Designing a nanobody against a cyanobacterial response regulator receiver protein

The surface covered by this nanobody lay on a response regulator receiver protein from Cyanophyceae. It consisted of a helix bearing both acidic and hydrophobic side chains, and a neighboring, largely nonpolar loop. All structures and binding changes described here were computed, and none was measured.

Target sequence: MTTRRILVVDDEEFIQEIVQSCFEDIAGWDVITASSGKEGLVKAMKEQPDAIVLDMMMPEMDGMTFLRYLKADPNIQSIPVVLITAKVDFTEPMRLLSLGVAGAIAKPFDPILLVDQVCNYLGW

Starting nanobody: QWQLVESGGGLVQAGGSLRLSCTASGFTVSSNIMGWYRQTAGNEREWVAFIIRKGPTIYADSVEGRFTISRDNAKNTVYLQMNSLKPEDTAVYYCAAIVRRRPGEPGRVYWGQGTPVTVSS

Modelled complex:
Amino acid sequence: MTTRRILVVDDEEFIQEIVQSCFEDIAGWDVITASSGKEGLVKAMKEQPDAIVLDMMMPEMDGMTFLRYLKADPNIQSIPVVLITAKVDFTEPMRLLSLGVAGAIAKPFDPILLVDQVCNYLGW
Amino acid sequence: QWQLVESGGGLVQAGGSLRLSCTASGFTVSSNIMGWYRQTAGNEREWVAFIIRKGPTIYADSVEGRFTISRDNAKNTVYLQMNSLKPEDTAVYYCAAIVRRRPGEPGRVYWGQGTPVTVSS
Repeated sequence: MTTRRILVVDDEEFIQEIVQSCFEDIAGWDVITASSGKEGLVKAMKEQPDAIVLDMMMPEMDGMTFLRYLKADPNIQSIPVVLITAKVDFTEPMRLLSLGVAGAIAKPFDPILLVDQVCNYLGW
Repeated sequence: QWQLVESGGGLVQAGGSLRLSCTASGFTVSSNIMGWYRQTAGNEREWVAFIIRKGPTIYADSVEGRFTISRDNAKNTVYLQMNSLKPEDTAVYYCAAIVRRRPGEPGRVYWGQGTPVTVSS
């Protein structure tokens, strides 16, 4: 059985720990965390995760800028992204298509459903 | 073999408080994700609060600031302290556990039988 590797990019350590615990404890996934967009891009290159879970609201490099850098780099551009966001507008299907992401999950989220939502978006 | 037993439900006036308890057997509450759900008649269960292994807690918007989840590891018990209760908090409350058997394997979700809470106006 091949364990999935997920990169979680969120500047809020509290949220990182919750999301990491959900993915590890419920799904058995291998989780990598990054506390900034810059750190996230470095870790995406280095670790080559199977997917990225990305917060749109980060200081310095917001999620939109992160996505732009990700899509521009041939070594990481194919890694699918699922958003976790408090911004309701990012959950609309046409908005998701324009961003080139697989889906979005609203904060606050149901910890038991989080894994299923990610899997549904990614086809896993 | 693995069980969750809830207690502490009952009838309470709006503005009042209740403390729900959930005692686990067969596994430890401190090693697993523990949480509370609630369900009104004819509706899906809705999550209320969770506490993860490392201690962080997360709450649904509808209860944030009024409810507190905690655990007592010596008693292998999780609590839901419910303050400032409103009639819309009326529901059957369920304890949930996600129990991981081995690193890298999916956890299993276990449910209690539920404890009813009625908040009268």

Residues are numbered sequentially along each chain, without an antibody numbering scheme. At the start, the nanobody's framework residues Tyr37 and Trp47 met the target loop spanning Pro108 to Ile112, while its CDR loops covered the helix from Phe14 to Ile26. This design served as the first lead.

Trial 1 made Arg100Glu in CDR3, where the arginine had formed a salt bridge with target Asp25. Following this mutation, the nanobody was predicted to bind far more weakly than the current lead. It could not be placed reliably on the target, plausibly because the new carboxylate repelled the acidic helix.

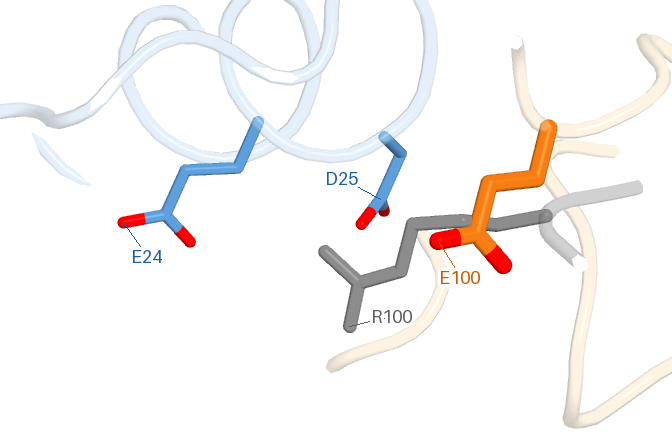
Arg100Glu near target Glu24 and Asp25, with the old side chain gray, the new one orange and target residues blue. These views use one predicted model apiece and draw its polar contacts as dashes; some don't hold up in repeat predictions, and the text doesn't count them.

Trial 2 introduced Pro106Leu at a CDR3 proline that grazed target residues Asp25 to Gly28. Computed binding placed it below the current lead. The leucine rested against target Ala27, but binder Arg100 lost its salt bridge, suggesting that the rigid proline had helped shape the loop.

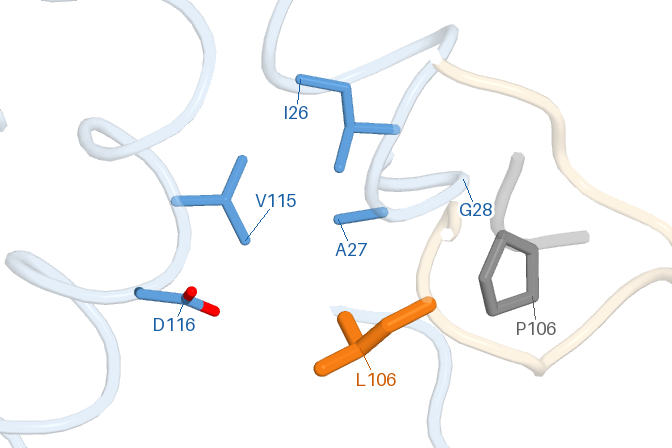
Pro106Leu near target Ile26, Ala27 and Gly28.

Trial 3, Arg100Val + Gly104Thr, replaced the partner of target Asp25 and a CDR3 glycine that brushed target Met1 and Gly28. Introducing the pair gave a predicted decline in binding. No dependable bound structure emerged, and the effects of the two mutations could not be separated.

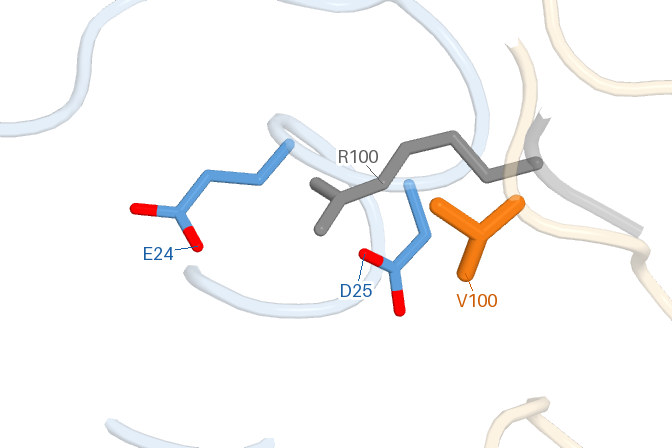
Arg100Val near target Glu24 and Asp25.

Trial 4 was Arg53Gly + Ile98Asp. Arg53 in CDR2 had paired with target Glu24 and Asp25, while Ile98 in CDR3 lay against target Ile26 and Ile112. With both mutations in place, modelled binding was weaker than for the current lead, and the pose was uncertain. Removing a favorable charge or putting an acid among hydrocarbons could each have contributed.

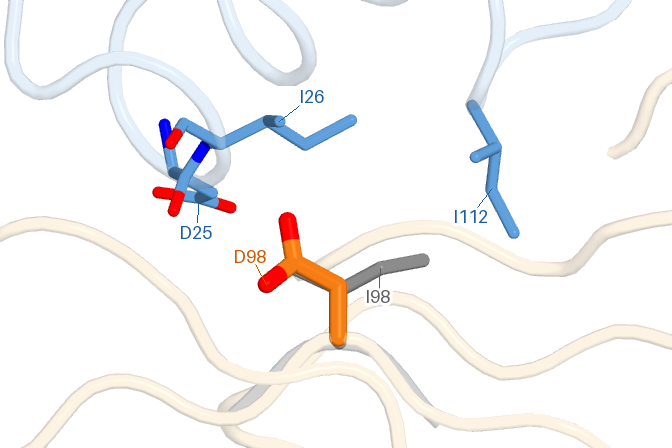
Ile98Asp, overlaid on the earlier design's pose, with target Asp25, Ile26 and Ile112.

Trial 5, Ile33Trp + Pro106Leu, combined the earlier proline replacement with a change in CDR1, where Ile33 touched target Asp25 and Ile26. The calculation estimated that the pair diminished binding. Unlike Pro106Leu alone, it had no trustworthy pose, hinting that tryptophan was too bulky here.

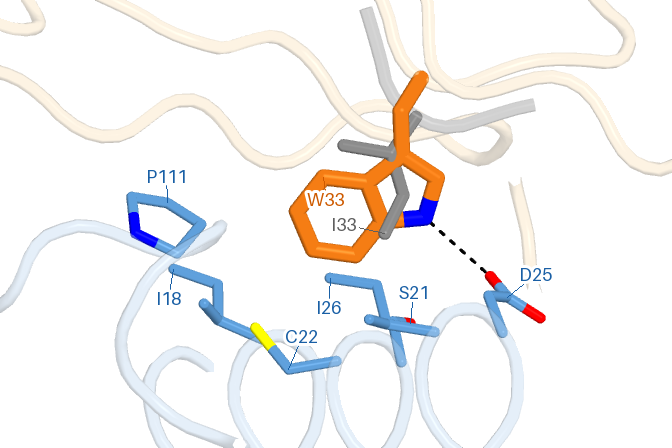
Ile33Trp among target Ser21, Cys22, Asp25 and Ile26.

Trial 6 made Ile98Lys, at the side chain that met target Ile26 and Ile112. Afterward the nanobody was expected to bind more weakly, and its placement was unresolved. Variants with either charge at position 98 had now lost ground, consistent with a site that preferred a nonpolar residue.

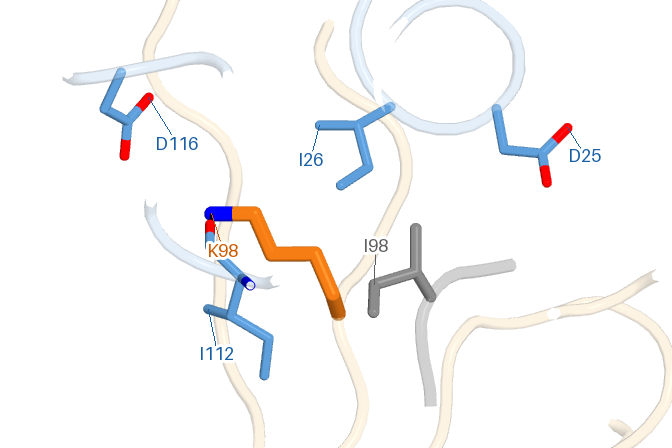
Ile98Lys near target Asp25, Ile26, Ile112 and Asp116.

Trial 7 introduced Ile58Asn in CDR2, where isoleucine leaned on target Ile18 and Phe109. The prediction put it far above the current lead, which it replaced. Asparagine kept the Ile18 contact, while nearby binder Phe50 left target Ile112 and settled against Ile18, Cys22 and Phe109. Binder Pro56 also drew away from target Glu17. The smaller residue may have made room for the Phe50 ring between helix and loop, so that the benefit came through a neighbor.

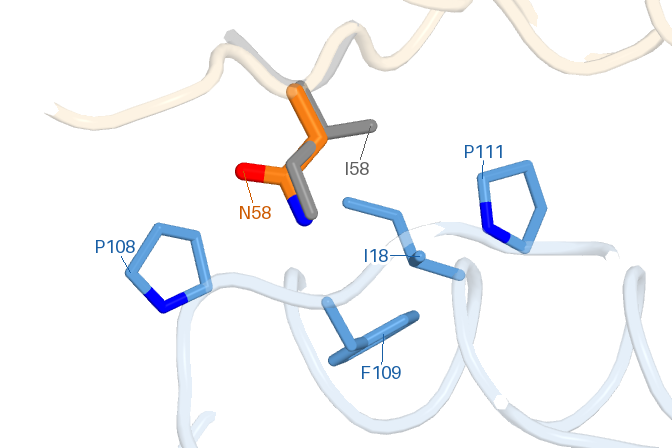
Ile58Asn with target Ile18, Pro108, Phe109 and Pro111.

Trial 8 was Ile33Lys + Pro56Lys. Ile33 had contacted target Asp25 and Ile26, and Pro56 in CDR2 had covered target Phe14 and Ile18. Introducing the lysines brought a large predicted decline in binding. Lys33 hydrogen-bonded to target Ser21 and paired with Asp25, and Lys56 paired with target Glu17, yet binder Phe50 lost Cys22 and Phe109. The new salt bridges probably could not repay the lost packing and the cost of stripping water from charged groups.

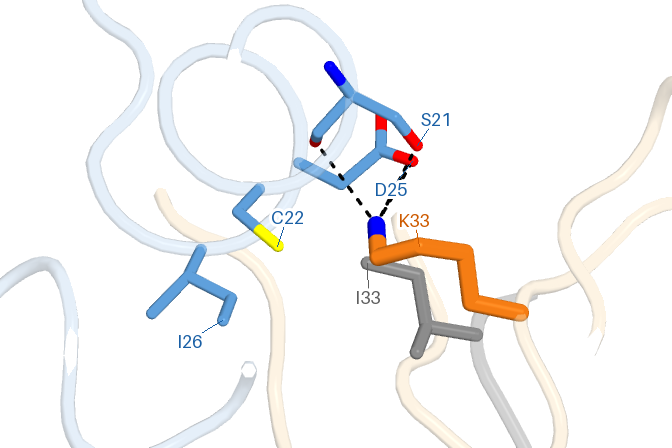
Ile33Lys with target Ser21, Cys22, Asp25 and Ile26.

Trial 9 made Ile52Leu + Val109Ile. Ile52 in CDR2 sat on target Glu17, Ile18 and Ser21, and Val109 in CDR3 on target Ile112. With these mutations, computed binding was much weaker than for the current lead. Both new residues kept their hydrophobic partners, but binder Pro56 came off target Phe14 and Ile18, and binder Phe50 off Phe109. Even a modest change in side-chain shape could apparently unseat the surrounding residues.

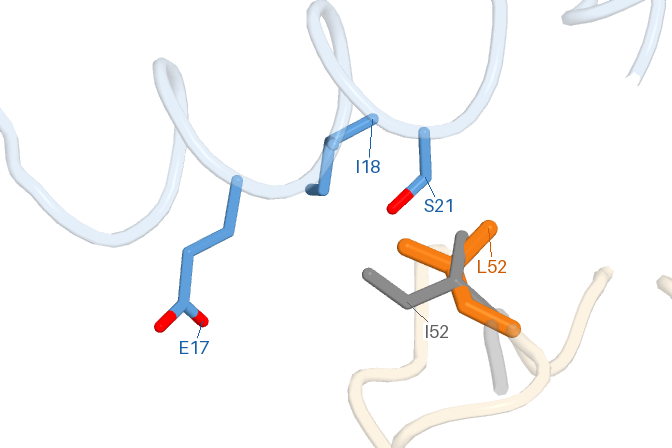
Ile52Leu beside target Glu17, Ile18 and Ser21.

Trial 10, Phe50Thr + Arg53Gly, changed the CDR2 ring that touched target Ile18, Cys22, Phe109 and Pro111, along with an arginine paired with target Asp25. The pair was estimated to reduce binding. Threonine reached only Pro111, glycine made no lasting contact, and binder Arg100 lost its salt bridge too. Lost packing and lost charge pairing were both plausible causes.

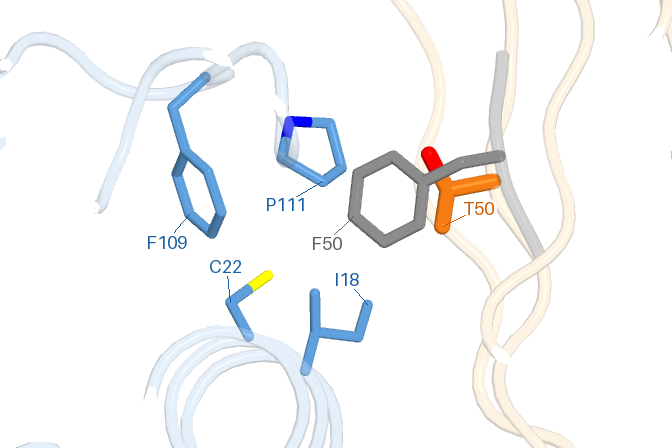
Phe50Thr with target Ile18, Cys22, Phe109 and Pro111.

Trial 11 introduced Ile52Arg, opposite target Glu17, Ile18 and Ser21. Following this mutation, the nanobody was predicted to bind far more weakly, with no convincing bound arrangement. Despite the nearby glutamate, a long charged side chain probably did not fit so close to the helix.

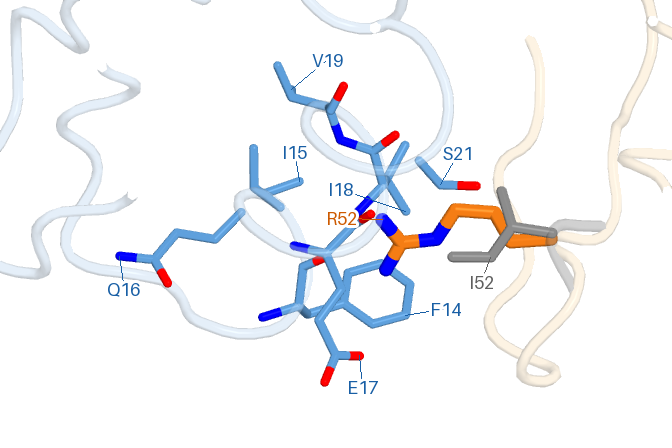
Ile52Arg, overlaid on the earlier design's pose, with target Phe14, Glu17, Ile18 and Ser21.

Trial 12 was Pro56Leu + Gly104Leu. The proline had lain on target Phe14 and Ile18, whereas the glycine only skimmed target Thr3 and Gly28. Modelled binding placed the pair above the current lead, and both mutations were carried forward. Leu56 spanned target Phe14, Glu17 and Ile18, while Leu104 scarcely reached Met1. Binder Arg100 exchanged its salt bridge for a hydrogen bond to the backbone of target Glu24. Broader coverage of the helix by Leu56 was a reasonable explanation, although neither mutation was tested alone.

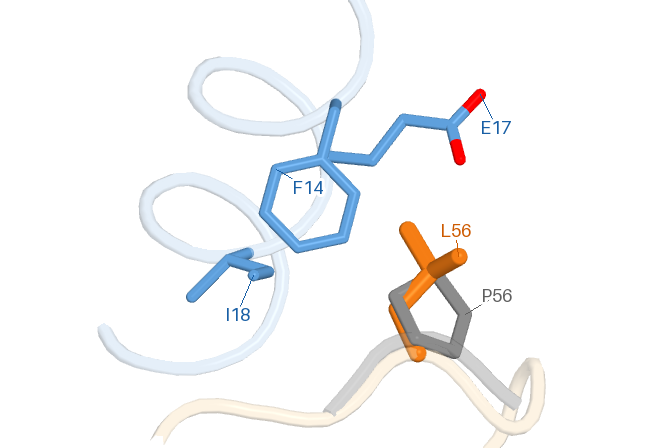
Pro56Leu beside target Phe14, Glu17 and Ile18.

Trial 13 made Asn58Ile + Arg100Gln. Asn58 now touched target Ile18, Pro108 and Phe109 only lightly, and Arg100 lay along target Asp25 and Ile26 while bonding to the Glu24 backbone. With the pair in place, expected binding was weaker than for the current lead. Glutamine preserved the backbone bond and isoleucine met Ile18, but binder Phe50 lost target Phe109. This fitted the idea that Ile58 hindered the ring, without excluding a cost from glutamine.

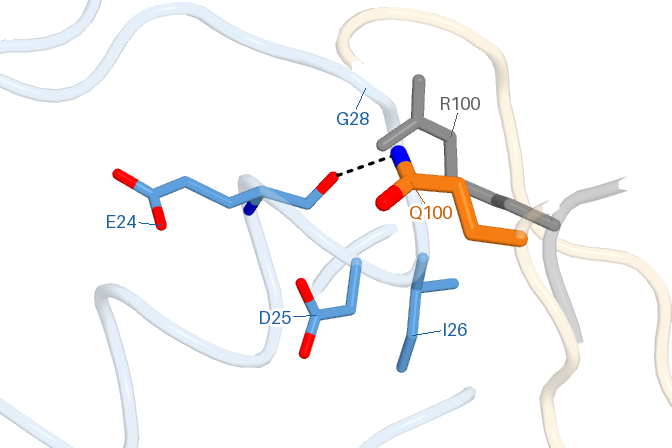
Arg100Gln near target Glu24, Asp25, Ile26 and Gly28.

Trial 14, Lys54Arg + Arg100Ile, altered the same arginine and a CDR2 lysine that formed a salt bridge with target Glu17. Introducing them gave essentially no shift in predicted binding, and the current lead stayed. Arg54 maintained the bridge, while Ile100 touched Asp25 without bonding to Glu24. A positive charge at position 100 thus seemed dispensable in this setting, though Arg54 or new CDR3 contacts might have offset a loss.

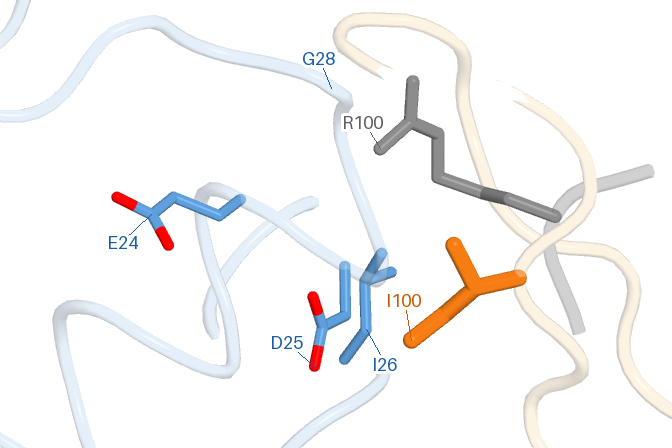
Arg100Ile near target Glu24, Asp25, Ile26 and Gly28.

Trial 15 was Thr57Ala + Gly107Ala. Thr57 in CDR2 had made glancing contact with target Phe14 and Ile18, and Gly107 in CDR3 shared a backbone hydrogen bond with target Ile26. The calculation estimated that the pair boosted binding, and it became the current lead. Ala57 remained peripheral, while Ala107 kept the bond and added packing against Ile26. Binder Ile98 also reached target Pro111, and binder Arg100 bonded to the Asp25 backbone. Alanine may have filled a small gap and steadied CDR3, but the credit could not be divided between the mutations.

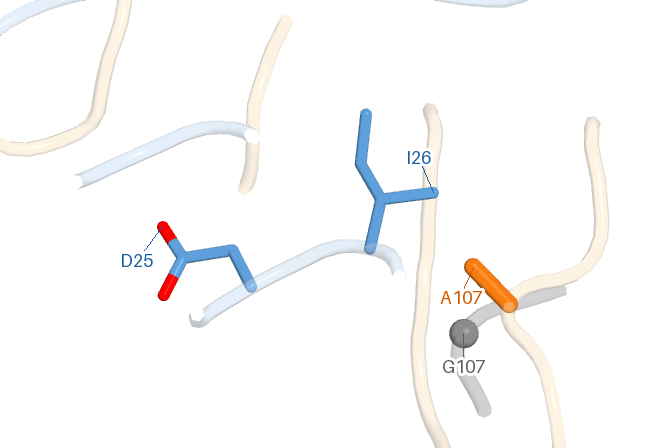
Gly107Ala beside target Asp25 and Ile26.

Trial 16 introduced Phe50Glu + Leu104Met. Phe50 was nestled among target Ile18, Cys22, Phe109 and Pro111, and Leu104 hardly met target Met1. Following these mutations, the nanobody was predicted to bind much more weakly than the current lead. Glu50 retained only Pro111, and binder Leu56 and Asn58 both lost target Ile18. Since Met104 stayed marginal, a charge in the hydrophobic center was the likelier cause.

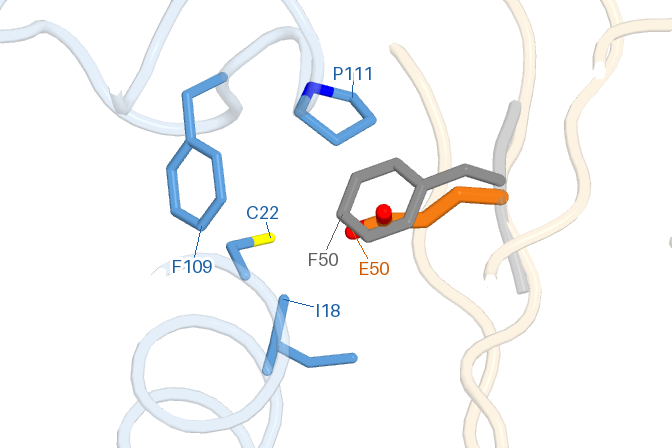
Phe50Glu with target Ile18, Cys22, Phe109 and Pro111.

The best design overall came from trial 15 and carried Pro56Leu + Thr57Ala + Ile58Asn + Gly104Leu + Gly107Ala. It was predicted to bind far better than the starting nanobody, and its interface was modelled with confidence.

Final nanobody: QWQLVESGGGLVQAGGSLRLSCTASGFTVSSNIMGWYRQTAGNEREWVAFIIRKGLANYADSVEGRFTISRDNAKNTVYLQMNSLKPEDTAVYYCAAIVRRRPLEPARVYWGQGTPVTVSS

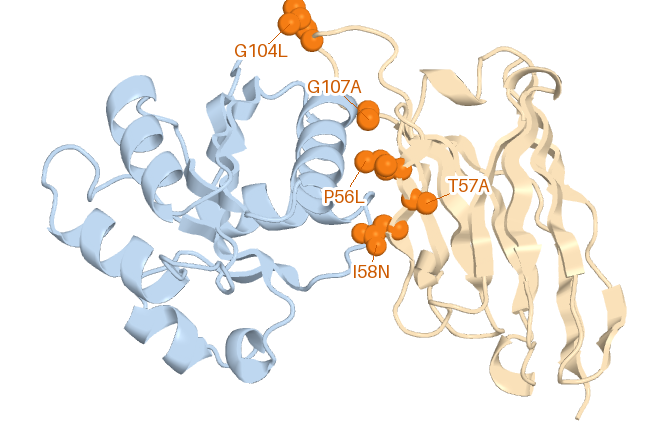
The final complex, with the target pale blue, the nanobody pale orange and side chains that differ from the start as orange spheres.

The predictions favored a binder with a closely fitted hydrophobic center. That meant an aromatic Phe50 between the target's helix and loop, with asparagine rather than isoleucine beside it at position 58. Nonpolar Ile33, Ile52 and Leu56 lined the helix, Ile98 bridged target Ile26 and Ile112, and the untested Tyr37 and Trp47 held the loop. At the acidic edge, the favored designs kept Arg53 paired with target Asp25, retained Pro106, and set a small alanine at position 107 against target Ile26.

The predictions argued against an acid at binder position 100, although a neutral residue there could be tolerated. They also disfavored variants with charges at positions 33, 50, 52 or 98, or a very bulky residue at 33. Above all, they favored keeping the packing around Phe50, even over gaining new salt bridges.